Peptide deformylase is a bacterial enzyme that removes the formyl group from the N-terminal methionine of newly made proteins. The site considered here combined exposed aromatic and aliphatic side chains with several charged ones, contributed by loops, strands and helices.

The target sequence was: MPAFPVILYPDPRLKMACESVGVVDDAVRQLIQDLLDTMDAGPPRTVGIAAPQIGAMTRVAIVDIGRNPKHEGLGHGYLALVNPTIVAHTGEQIGREGCLSLPDYTANIRRWERITVEALDPNGAPVRIESEGFEAVVLQHEIDHLDGILFLDRVANVKTDLFQRRKK

The starting minibinder, of 68 residues, was: MSRRERRRARRREILRELAEEEGLLPQTLEEVEAFLREEFGQDIDDLSDAQFVVVVRMRNQYLQQQRQ

All structures and binding outcomes described here were predicted by computation, and none was measured. In the starting model, binder helix 3 lay against target residues Y9, P10, Y105, L152, D153, V155, V158 and L162. Helix 2 and the following loop added contacts at target P10 and L152, while helix 1 reached target K159. Each design was made from, and compared with, the best sequence so far, termed the baseline.

The first design carried A50G, near the start of binder helix 3, and was predicted to bind far better. The alanine had rested against target L152 and V155, whereas the glycine only grazed L152, V158 and L162. Around it the interface rearranged: binder I14 met target V158, binder Q42 gained a hydrogen bond to target K15, and binder S48 exchanged its bond to the target L152 backbone for one to D153. Binder R57 lost its hydrogen bond to target Y105. Glycine usually destabilizes a helix, so the gain suggested that removing the methyl group let the binder settle into a better position. This design became the baseline.

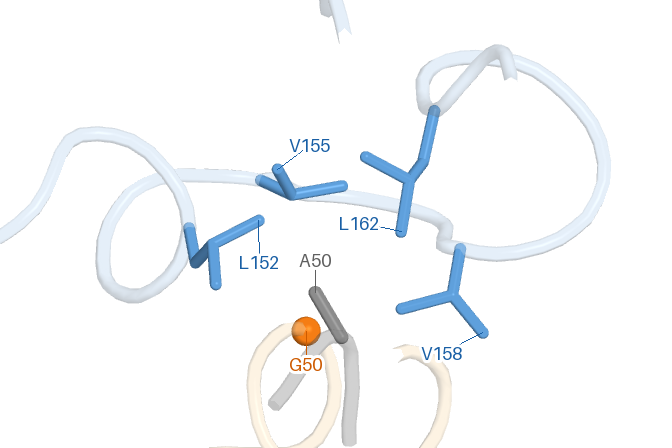
The A50G site with target L152, V155, V158 and L162, with the old side chain in gray, the new residue in orange and target residues in blue. Here and below, any dashes link polar atoms that lie close in one sampled model; some don't hold up in repeat predictions, and the text doesn't count them.

The pair L47Q+D49F, at the junction of the loop and helix 3, ranked far lower. Binder L47 had lightly touched target Y9 and K15, and binder D49 had brushed target V158, but the mutant could not be placed reliably on the target. Such slight contacts did not explain so large a loss. The leucine may have supported the loop, or the aspartate the start of the helix, but the two effects could not be separated.

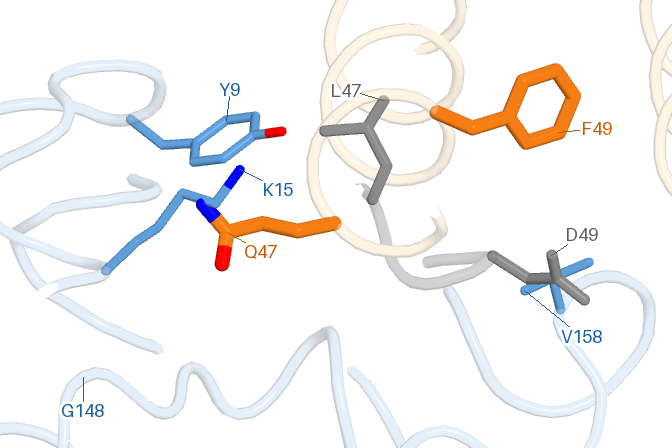
L47Q+D49F laid onto the baseline pose, with target Y9, K15, G148 and V158.

In helix 1, E17G+E21R was expected to be a much weaker binder. In this baseline, binder E21 formed a salt bridge with target K159, which binder E17 only just reached. No dependable binding mode emerged for the mutant. Arginine put a positive charge where the lysine's partner had been, and glycine may have loosened the helix, so either could have contributed.

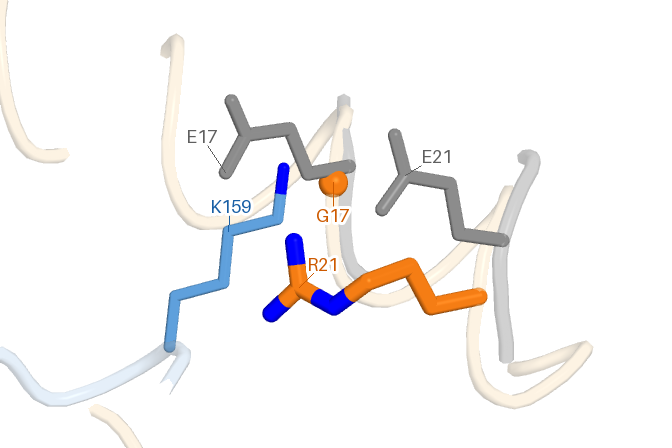
E17G+E21R superimposed on the baseline pose beside target K159.

V54I, in the middle of helix 3, was predicted to bind far worse. The valine had sat among target Y9, L102, Y105 and L152, and with isoleucine the binder's position became uncertain. Since the mutation kept both hydrophobicity and beta branching and added only a methylene group, the likely reading was that this pocket had little spare room.

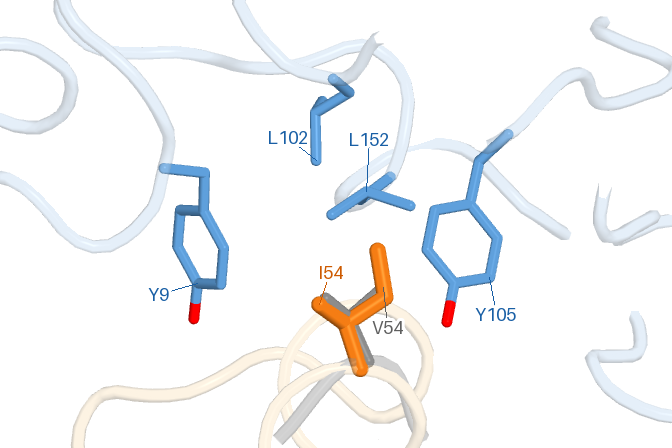
V54I among target Y9, L102, Y105 and L152.

The helix 1 mutation E17F ranked lower than the baseline. The phenylalanine lay against target K159, which the glutamate had scarcely contacted. An aromatic ring can cover the aliphatic part of a lysine, but here the extra contact apparently did not repay the loss of a nearby negative charge or the cost of a partly exposed hydrophobic group.

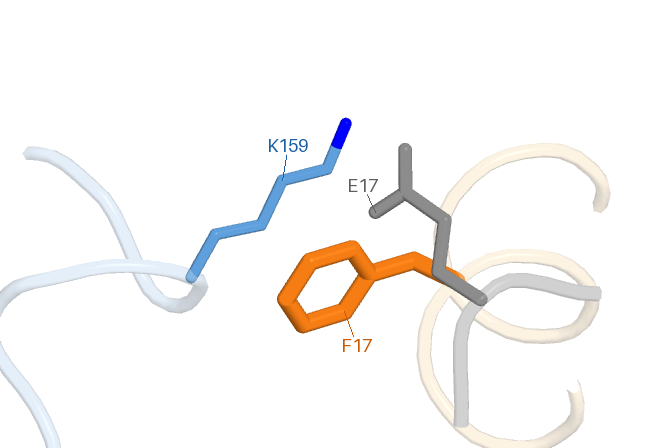
E17F beside target K159.

Combining two helix 3 mutations, V54S+R57Y was expected to hurt binding severely. Binder V54 had filled the pocket lined by target Y9, L102, Y105 and L152, while binder R57 lay along target Y105 and Q164 and hydrogen bonded to the latter. The mutant gave no trustworthy complex. A small polar serine would plausibly leave the pocket underfilled, although a contribution from the bulky tyrosine could not be excluded.

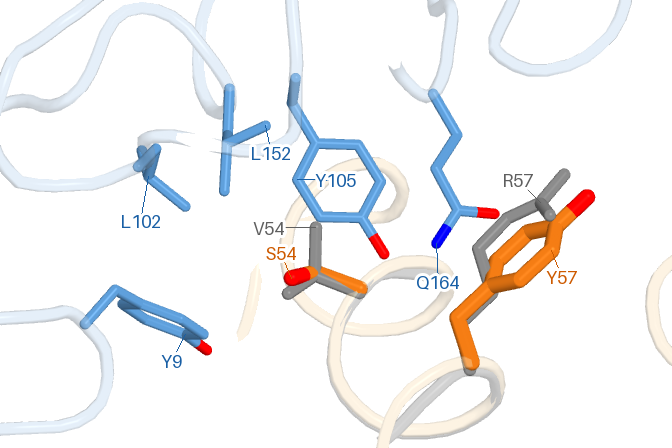
V54S+R57Y laid onto the baseline pose, with target Y9, L102, Y105, L152 and Q164.

With Q51L, also in helix 3, the design was expected to be a stronger binder. The glutamine had hydrogen bonded to target Y9, K15 and D153 and lain against Y9 and L152. Leucine gave up those bonds and made nonpolar contact with target Y9, K15, L150 and L152. The gain came even though binder Q42 lost its bond to target K15 and binder V54 lost contact with target L152. Interfacial hydrogen bonds must repay the cost of stripping water from polar groups, and burying a leucine was probably the better exchange here. Q51L joined A50G in the baseline.

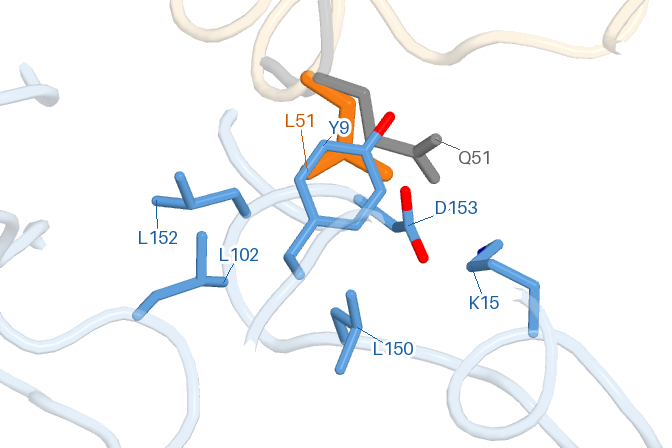
Q51L with target Y9, K15, L102, L150, L152 and D153.

Further along helix 3, M58Q was predicted to bind worse. The methionine had covered target P10, and the glutamine replaced that contact with a hydrogen bond to the backbone of target Y9. As at binder position 51, this part of the surface appeared to favor nonpolar packing over a new hydrogen bond, consistent with the hydrophobic face of a proline ring.

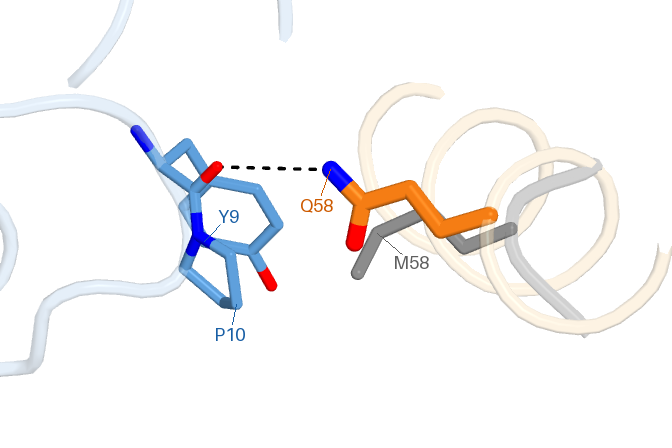
M58Q next to target Y9 and P10.

The design bearing I14D in helix 1 ranked far lower. The isoleucine had leaned on target V158, whereas the aspartate made no persistent contact. The salt bridge that binder E17 formed with target K159 in this baseline also disappeared. A short, charged side chain is a poor partner for valine, and the wider loss suggested that I14 helped hold helix 1 against this target loop.

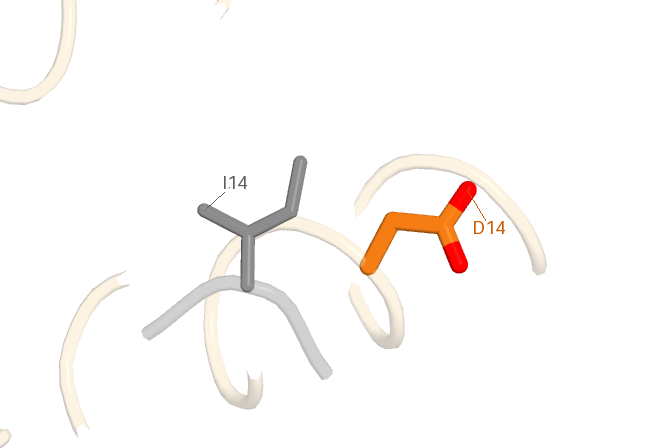
I14D, with the earlier binder laid onto the new pose and no target residue near enough to draw.

Introduced alone in helix 1, E21R left predicted binding essentially unchanged. In this baseline the glutamate had no lasting contact with the target, and the arginine only skimmed target K159. This did not establish that E21R had been harmless in E17G+E21R, because that pair was made in a baseline where E21 held the salt bridge. The mutation was not retained.

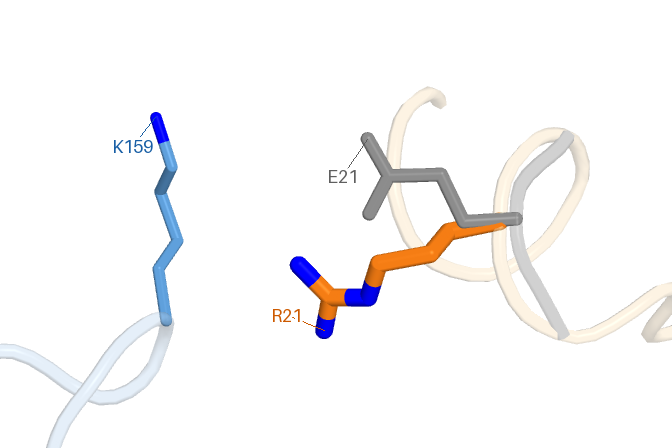
E21R near target K159.

E31D, in helix 2, ranked about level with the baseline and was not carried forward. Neither side chain engaged the target consistently, and shortening an acidic residue away from the interface presumably changed little.

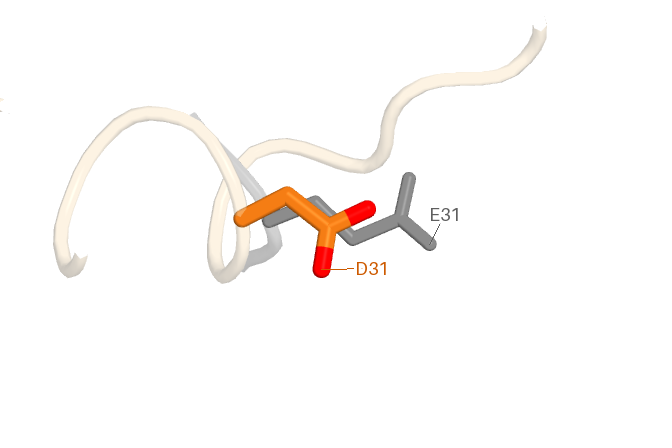
E31D, with no target residue close enough to be shown.

At the start of helix 3, G50L was expected to be a far weaker binder. The glycine had sat in glancing contact with target L152, V158 and L162, and the leucine variant had no well-defined placement. Although these hydrophobic neighbors might seem to invite a larger side chain, glycine outranked both alanine and leucine. The helix probably needed to approach closely at this point, leaving little room for a side chain.

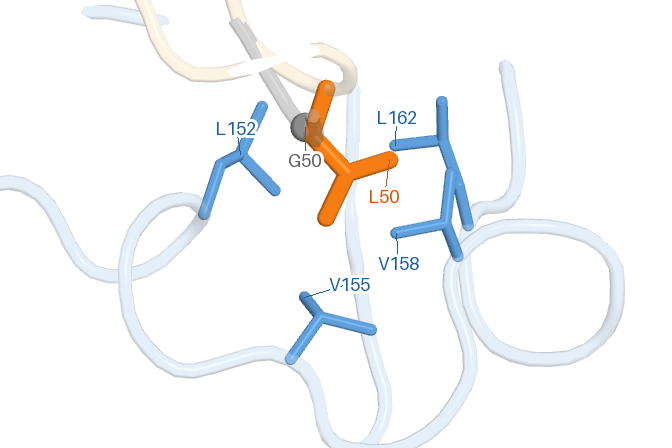
G50L with target L152, V155, V158 and L162.

S48K+L51D, spanning the loop and helix 3, was predicted to bind much worse. Binder S48 had touched and hydrogen bonded to target D153, and binder L51 had nestled against target Y9, K15, L150 and L152. The mutant could not be positioned with confidence. Lysine might in principle have paired with target D153, and aspartate with target K15, but burying a charge in the leucine's site or crowding the serine's may have cost more. Neither mutation was tested alone.

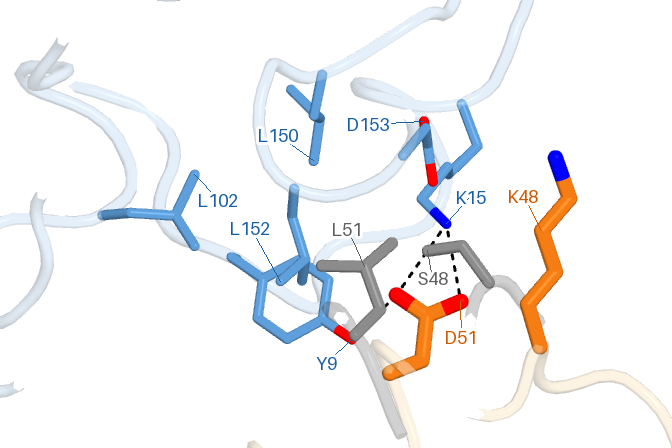
S48K+L51D with target Y9, K15, L102, L150, L152 and D153.

The loop mutation L47S was expected to hurt greatly. The leucine had made only marginal contact with target Y9, yet without it no reliable complex was obtained. Direct contacts did not account for this. Both designs that put a polar residue at position 47 fared very poorly, which would fit a role for the leucine in organizing the binder's own loop and core.

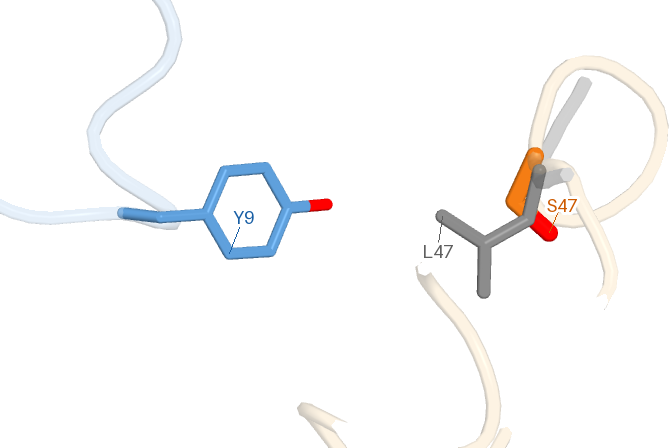
L47S near target Y9.

In helix 2, F40Y was predicted to bind about as well as the baseline. Both rings rested on target P10, a common pairing of aromatic and proline side chains, and the added hydroxyl seemed neither to help nor to interfere. Phenylalanine was kept.

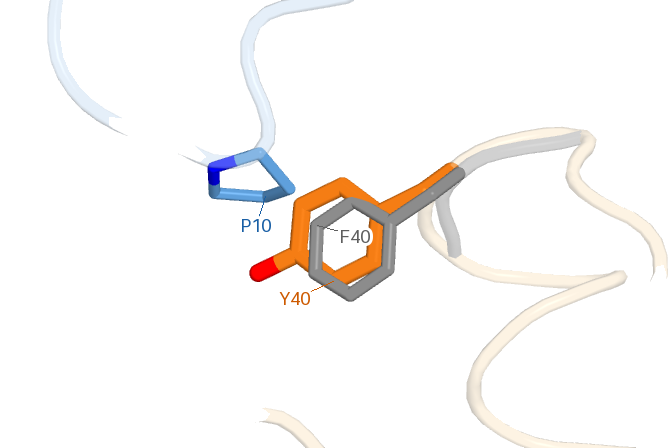
F40Y beside target P10.

E17H+R57H, which altered helices 1 and 3 together, ranked higher. Binder H17 stayed against target K159 without the glutamate's salt bridge, and binder E13 now paired with that lysine instead. Binder R57 had contacted target Y105 and Q164, with a hydrogen bond to Q164, whereas H57 both lay against Y105 and hydrogen bonded to it. The compact ring may have suited the tyrosine, or the new arrangement around the lysine may have been more favorable, but neither mutation could be credited alone. Both entered the baseline.

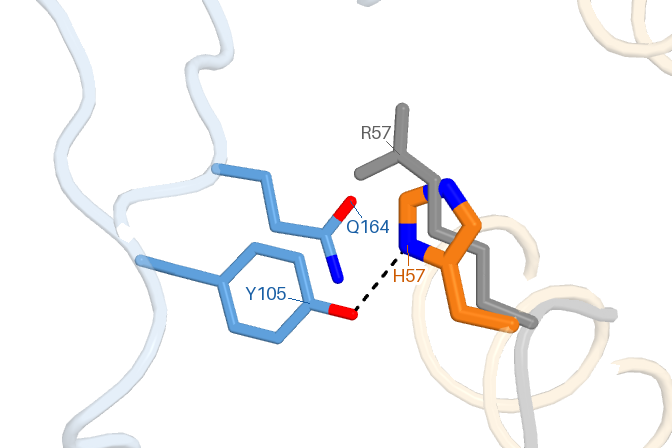
The R57H mutation with target Y105 and Q164.

H57V, in helix 3, made no appreciable difference to predicted binding. The valine lost the hydrogen bond to target Y105 and came only loosely into contact with Y105 and Q164. That tolerance suggested that the histidine's bond was not essential, and cautioned against attributing the preceding gain to it. Histidine was retained.

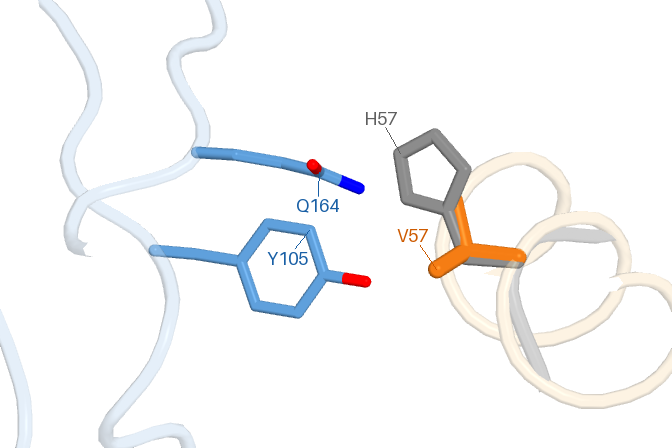
H57V with target Y105 and Q164.

The best design overall was therefore E17H+A50G+Q51L+R57H. It was predicted to bind far better than the starting minibinder, and its interface was modelled with confidence.

Its sequence was: MSRRERRRARRREILRHLAEEEGLLPQTLEEVEAFLREEFGQDIDDLSDGLFVVVVHMRNQYLQQQRQ

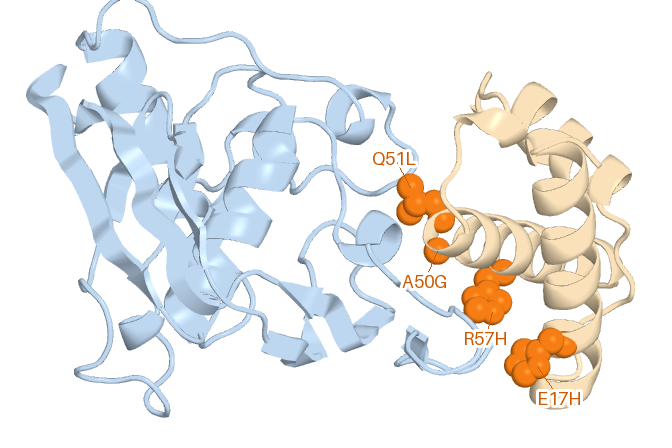
The whole final complex, with the target in pale blue, the binder in pale orange and the mutated residues of E17H+A50G+Q51L+R57H as orange spheres.

Taken together, the predictions favored a closely fitting, largely hydrophobic face on binder helix 3. They preferred glycine at position 50, leucine at 51 against target Y9, K15, L150 and L152, valine at 54 among target Y9, L102 and Y105, and methionine at 58 over target P10. Binder V53 contacted target V158 and L162 but was never varied. Binder position 40 accepted either phenylalanine or tyrosine against target P10, and position 57 did about equally well with histidine or valine.

Around that face, the favored binder kept a hydrophobic I14 on target V158 and an acidic helix 1 residue within reach of target K159, a role filled by E13 once H17 was present. Its loop retained L47, with Q42 and S48 hydrogen bonding to the target P10 backbone and to target D153 respectively, although neither bond was tested in isolation. The predictions argued against added bulk at binder positions 50 and 54, phenylalanine at 17, and polar or charged replacements at 14, 47, 51 and 58. On this surface they generally rewarded nonpolar side chains of well-matched size more than additional hydrogen bonds.